The target is the HicB family antitoxin of a type II toxin-antitoxin system from Pseudomonadota.

Target sequence: MNNKMTYAGFYNDKHGVTMLARVVLDGWLFGFIPDTEDCAGWQLGQMQALTEKIEAEWDKYGNLPSRLPPELRERHTALYKMAVDRAREKGWDPELGEDE

Starting nanobody, numbered sequentially along the chain: QVQLVESGGGLVQPGGSLRLSCAASGFPFSSHNMIWVRQAPGKGPEWIAYIDSDGSVMRDDSTKGRFTISRDNAKNTLYLQMTSLKPEDTALYYCARFNFYRMTIDYRGPGTQVTVSS

Modelled complex:
Amino acid sequence: MNNKMTYAGFYNDKHGVTMLARVVLDGWLFGFIPDTEDCAGWQLGQMQALTEKIEAEWDKYGNLPSRLPPELRERHTALYKMAVDRAREKGWDPELGEDE
Amino acid sequence: QVQLVESGGGLVQPGGSLRLSCAASGFPFSSHNMIWVRQAPGKGPEWIAYIDSDGSVMRDDSTKGRFTISRDNAKNTLYLQMTSLKPEDTALYYCARFNFYRMTIDYRGPGTQVTVSS
């Protein structure tokens, strides 16, 4: 497959806290990517493979943040707060952009 | 039955702009991932822009940000905004329903022709 589509990276995702942005956040949370990697330039297949790893890991915790061990739960809260703050700084309004 | 119908193609001069539309029916558009694909004569298909159901996008780096995919789930419509068009963008453009987990297209429209020529 000659697939050249790439993700702009978490720090350049202008569409708010999107599904792809959450893939990066959960990749950081579970340590599947280093904190220096925001998936900029990753191809669609790479993002899909990371998503599969993330889904398998969430299955261990019943897909609920409240079931994460305390240290992971604190990291989850901190990461997602950072993501929301950063998205709002770039003009994302969750009340306007969340009607899907 | 699933339908995807593209429109907005045509003849445009180099440097020009076009906005392609893809009207979807027969399936829950707002819960499906979508892709724009182009195919020039004698070449293989190129996946040029992807958007998931909640608006995350991926695009072909070779277009250097000239093409923007978007969707309006209330109108069941997918869009491709094309700017700074070049002769090498000449192709049949079609929208397709994309299965992210299988990495496959499971339905495509007939396409709309874009011709960039002076």
């Amino acid at each position: 497959m000659n697939n050249k589509m790439t993700y702009a990276g978490f720090y350049n995702d202008k569409h708010g806290v999107t599904m792809l942005a959450r893939v990066v956040l959960d990749g950081w949370l579970f340590g599947f990517i280093p904190d220096t990697e925001d998936c900029a330039g990753w191809q669609l297949g790479q993002m899909q493979a990371l998503t599969e790893k993330i889904e398998a890991e969430w299955d261990k915790y019943g897909n609920l943040p409240s079931r994460l061990p305390p240290e992971l739960r604190e990291r989850h809260t901190a990461l997602y707060k950072m993501a929301v703050d950063r998205a709002r700084e770039k003009g994302w309004d969750p009340e306007l952009g969340e009607d899907e | 039955q699933v339908q995807l119908v593209e429109s907005g193609g045509g003849l445009v001069q180099p440097g020009g702009s076009l906005r392609l539309s893809c009207a979807a029916s027969g399936f829950p558009f707002s819960s499906h991932n979508m892709i724009w694909v182009r195919q020039a004569p004698g070449k293989g298909p190129e996946w040029i822009a992807y958007i998931d159901s909640d608006g995350s996008v991926m695009r072909d780096d070779s277009t250097k940000g000239r093409f923007t995919i978007s969707r309006d789930n209330a109108k069941n419509t997918l869009y491709l905004q094309m700017t700074s068009l070049k002769p090498e963008d000449t192709a049949l453009y079609y929208c397709a329903r994309f299965n992210f987990y299988r990495m496959t297209i499971d339905y495509r429209g007939p396409g709309t022709q874009v011709t960039v020529s002076s």

All structures and outcomes here come from computation, and none from experiment.

What happens with M58H, in the binder's CDR2? The mutant ranks lower than the starting design. The methionine lies against target M5, T6, Y7, L20, Q43 and L44, whereas with histidine the model cannot place the binder reliably. A rigid, polar ring probably suits this largely nonpolar patch less well than a flexible, greasy chain.

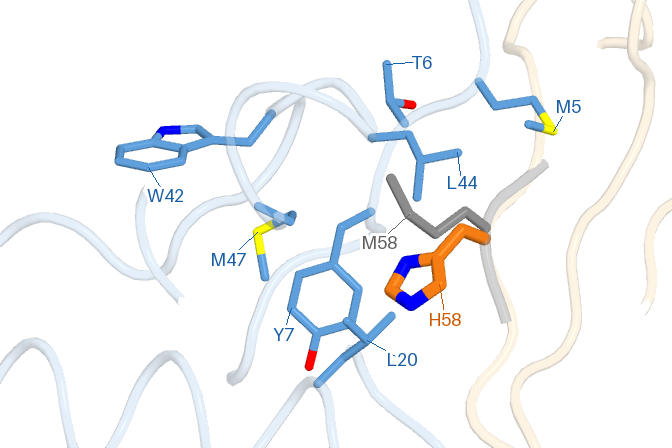
M58H is overlaid on the earlier pose, with the old side chain gray, the new one orange, and target residues including M5, Y7 and L44 blue. Each close-up shows one of several predicted models, with close polar atoms joined by dashes; the text counts only contacts that most of the models share.

How does F100D, in CDR3, fare? Predicted binding is reduced. The phenylalanine covers L44, M47, Q48 and T51 on a target helix, and the mutant has no dependable structure to compare. Aspartate would remove the ring and bring in a charge that is costly to bury.

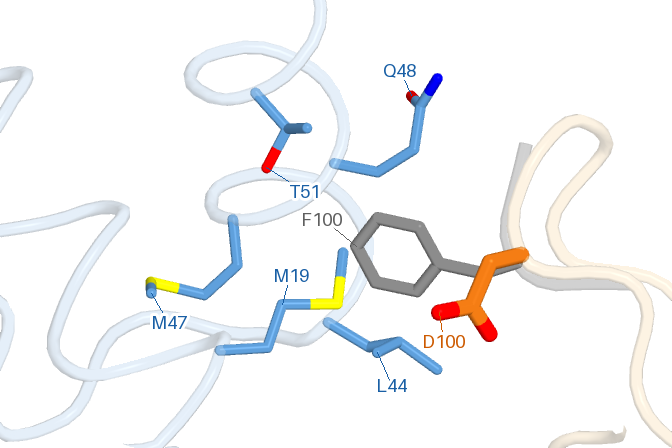
F100D is laid onto the earlier pose beside target L44, M47, Q48 and T51.

What about I35A, in CDR1? It comes out behind in the prediction. The isoleucine touches only target M5, which alanine may be too short to reach, though the mutant's placement is too uncertain to tell.

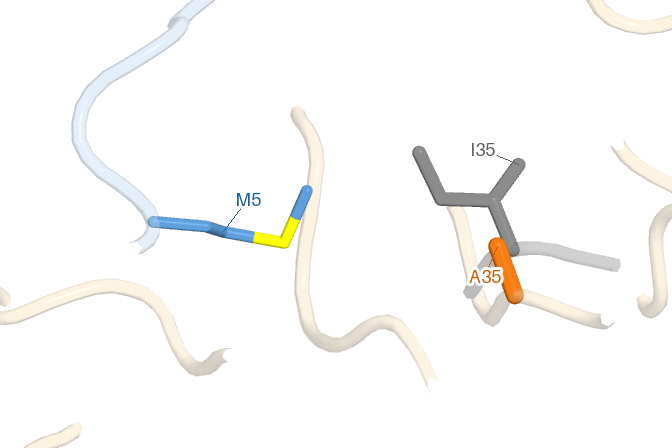
I35A is shown with target M5.

What does M58L do in CDR2? It ranks higher and becomes the current lead. Leucine keeps the methionine's contacts with target M5, T6, Y7 and L44, though not with L20 and Q43, and binder D60 now meets target K4. Leucine is also nonpolar but less flexible, so it may give up less freedom on settling into the patch.

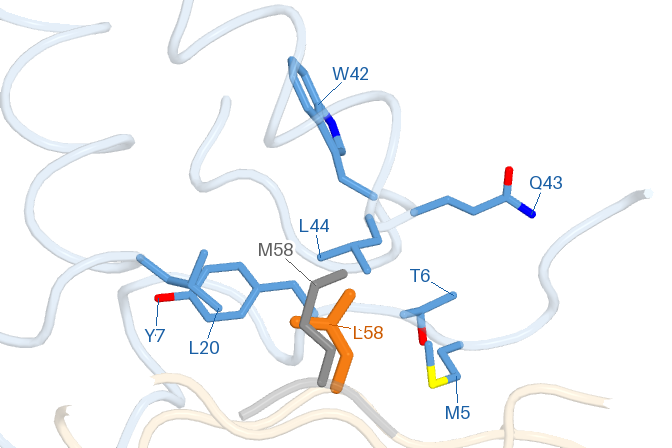
M58L appears among target M5, T6, Y7, L20, Q43 and L44.

With that leucine in place, how does F100K in CDR3 compare? The mutant is far less likely to bind, by the model. In the current lead the ring rests on target M19, L44, Q48 and T51; with lysine, no clear arrangement emerges. Both charges have now fared poorly, suggesting that the site needs nonpolar surface.

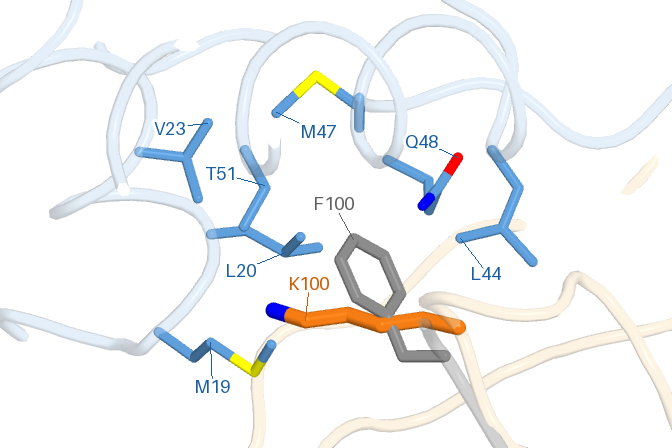
F100K is superimposed on the earlier pose near target M19, L44, Q48 and T51.

And L58W, back in CDR2? It ranks far lower. Leucine fits against target M5, T6, Y7 and L44, while the tryptophan mutant cannot be positioned with confidence. The double ring is probably too bulky, so being hydrophobic seems not to be enough here.

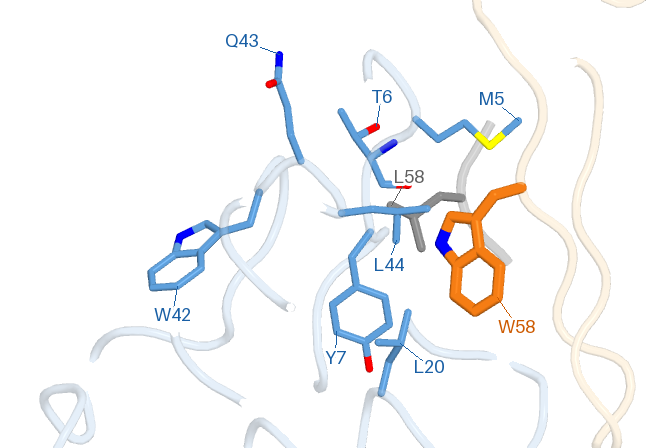
L58W is drawn with target M5, T6, Y7 and L44.

Where does F100Q leave the design? Far behind the current lead in the prediction. The CDR3 ring that contacts target M19, L44, Q48 and T51 is gone, and the new contacts are uncertain. Glutamine is neutral, so charge alone cannot explain this position; the likelier common cause is loss of the broad hydrophobic ring.

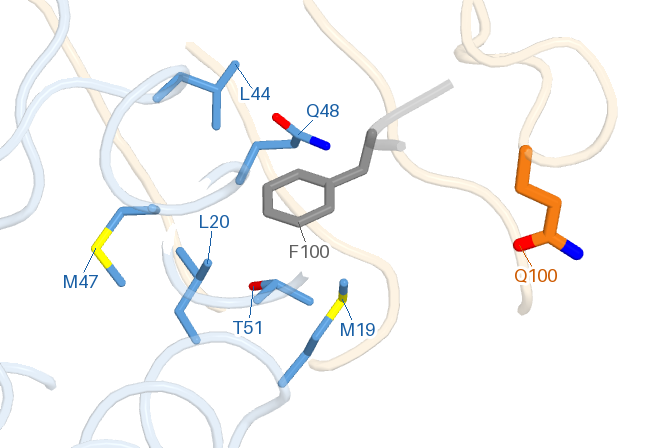
F100Q is set onto the earlier pose alongside target M19, L44, Q48 and T51.

What is the effect of S56F, in CDR2? It is predicted to impair binding severely. The serine hydrogen-bonds to target D13 and tucks against T18 and L20. The mutant yields no trustworthy complex, but phenylalanine has no hydroxyl for that bond and probably lacks room.

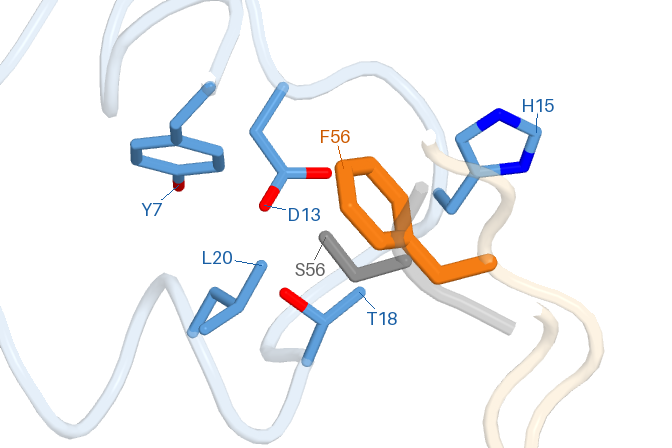
S56F is shown beside target D13, T18 and L20.

How does the binder respond to Y50R, also in CDR2? Predicted binding is greatly reduced. Tyrosine leans on target M5 and L44, and the model finds no settled fit with arginine. Those hydrophobic neighbors would offer nothing to balance a positive charge.

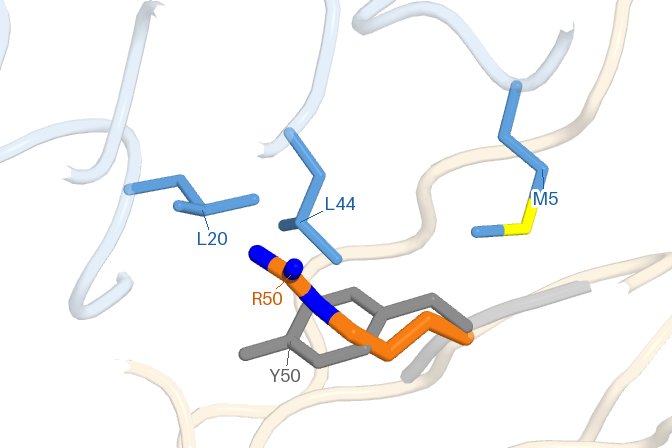
Y50R is overlaid on the earlier pose with target M5, L20 and L44.

Does D52E, which lengthens a CDR2 side chain by one carbon, make a difference? It ranks lower. Aspartate contacts target M19 and hydrogen-bonds to the backbone of L20, while glutamate's position remains unclear. A bond to backbone demands precise geometry, which the extra length may upset even though the charge is the same.

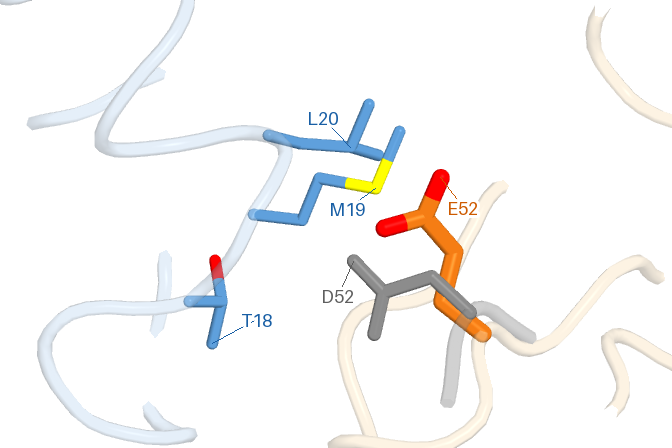
D52E appears with target T18, M19 and L20.

What comes of Y101M, in CDR3? Predicted binding is improved, making M58L+Y101M the current lead. Methionine retains the backbone hydrogen bond to target Q48 and the packing against T51 and E55. It gives up tyrosine's hydrogen bond to target E55 but reaches E52, and elsewhere binder I35 loses touch with target M5. A flexible chain lying along the helix may be worth more than that hydrogen bond.

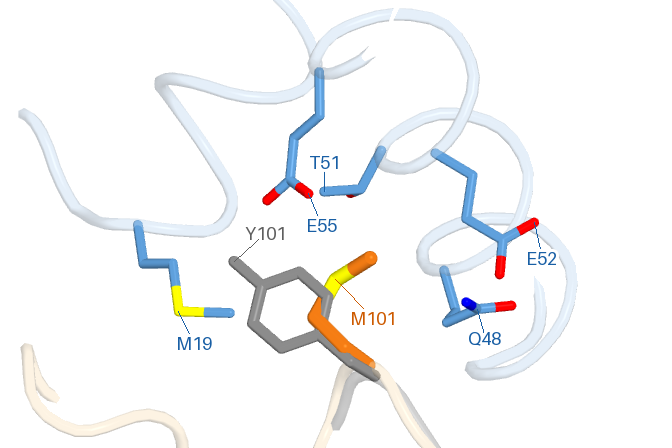
Y101M is drawn against target Q48, T51, E52 and E55.

How about D54G, in CDR2? This mutant comes out ahead in the prediction, and the mutation joins the current lead. Aspartate contacts target T18, hydrogen-bonds to the backbone of M19 and forms a salt bridge with R22; glycine only grazes target H15 and T18. The contacts do not explain the gain, although glycine might let the loop bend more easily.

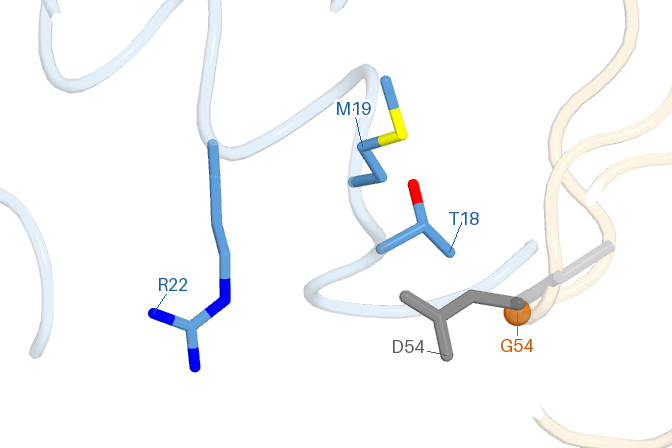
D54G is shown near target T18, M19 and R22.

What does the added methyl group of S56T do in the same loop? It makes the design far less likely to bind, by the model. Serine now hydrogen-bonds to target D13 and T18. Threonine keeps only the bond to T18 and trades contact with target L20 for Y7. Binder F100 gains target L20, but binder D52 loses its packing and hydrogen bond there, and binder L58 loses target Q43. The branch probably nudges the loop out of position.

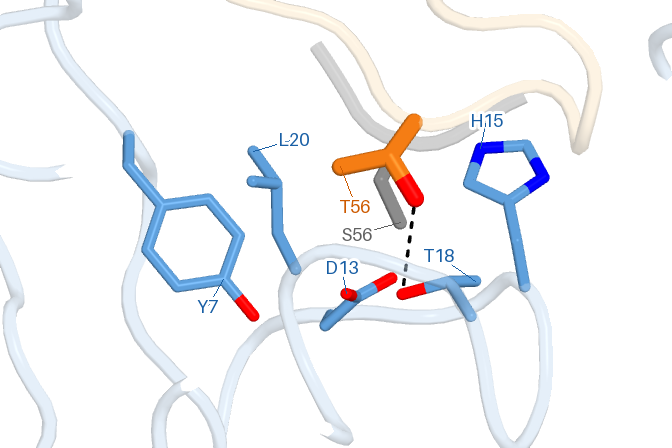
S56T appears among target Y7, D13, T18 and L20.

And G54F, two residues away? It ranks far lower. Where glycine skims target H15 and T18, phenylalanine presses on T18 and M19. Yet binder D52 again loses its hold on target L20, and binder L58 parts from target Q43. The ring seems to win its contacts at its neighbors' expense.

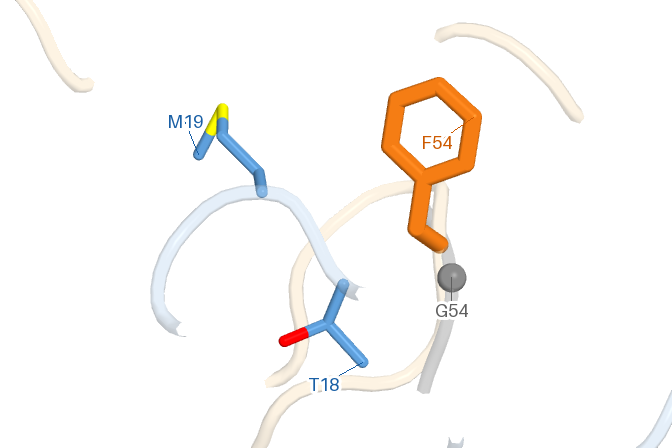
G54F is drawn beside target T18 and M19.

How does M101Q, in CDR3, turn out? It is predicted to impair binding. The backbone hydrogen bond to target Q48 survives, but the packing against T51, E52 and E55 disappears. Glutamine is about as long as methionine, which suggests that nonpolar surface is what counts, even beside glutamates, whose carbon stems can take part in packing.

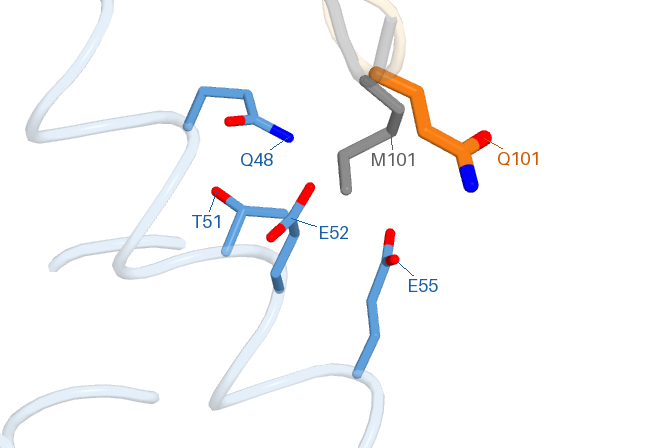
M101Q is shown with target Q48, T51, E52 and E55.

What follows from Y50F, in CDR2? The mutant is more likely to bind, by the model, and takes over as the current lead. The ring keeps target M5 and L44 and adds M19 and L20, while binder D52 gains a hydrogen bond to target T18. Without a hydroxyl to bury, the ring probably nestles better among these hydrophobic side chains.

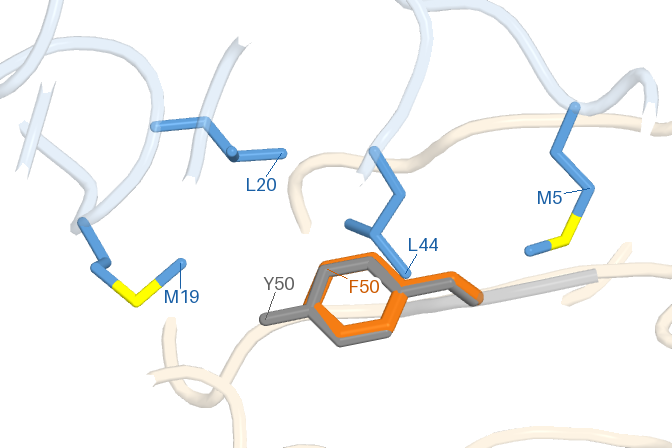
Y50F appears with target M5, M19, L20 and L44.

Where does S56N, in CDR2, stand? It comes out far behind in the prediction. Like serine, asparagine hydrogen-bonds to target D13 and T18 and touches L20. It loses packing against target T18, but adds packing against D13 and H15 and a bond to the backbone of G16. These contacts do not account for the drop; perhaps anything larger than serine strains the fit.

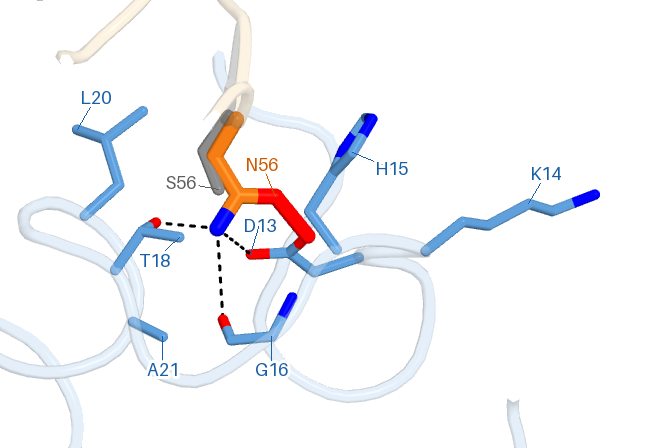
S56N is drawn among target D13, H15, G16, T18 and L20.

The best design overall is Y50F+D54G+M58L+Y101M, which ranks far higher than the start and has a confidently predicted interface.

Final sequence: QVQLVESGGGLVQPGGSLRLSCAASGFPFSSHNMIWVRQAPGKGPEWIAFIDSGGSVLRDDSTKGRFTISRDNAKNTLYLQMTSLKPEDTALYYCARFNFMRMTIDYRGPGTQVTVSS

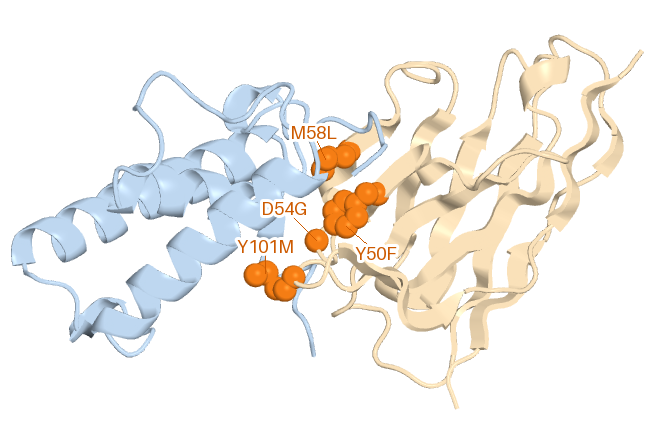
The whole final complex is shown with the target pale blue, the binder pale orange, and the side chains that differ from the start as orange spheres.

So what does this target want from a binder? The predictions favor a hydrophobic center over target M5, M19, L20 and L44, built from phenylalanines at binder positions 50 and 100 and leucine at 58. Binder W47, F98 and M103 add packing, and R59 and D61 hydrogen-bond to target T6, though none of these is varied. Along the target helix from Q48 to E55, methionine at binder position 101 does better than tyrosine or glutamine.

Facing target D13 to L20, the predictions favor small binder residues: aspartate at 52 and serine at 56 for closely placed hydrogen bonds, and glycine at 54. They argue against enlarging any of these, even by a carbon, and against charged or polar replacements at 100, arginine at 50, aromatic rings at 58 and trimming 35 to alanine.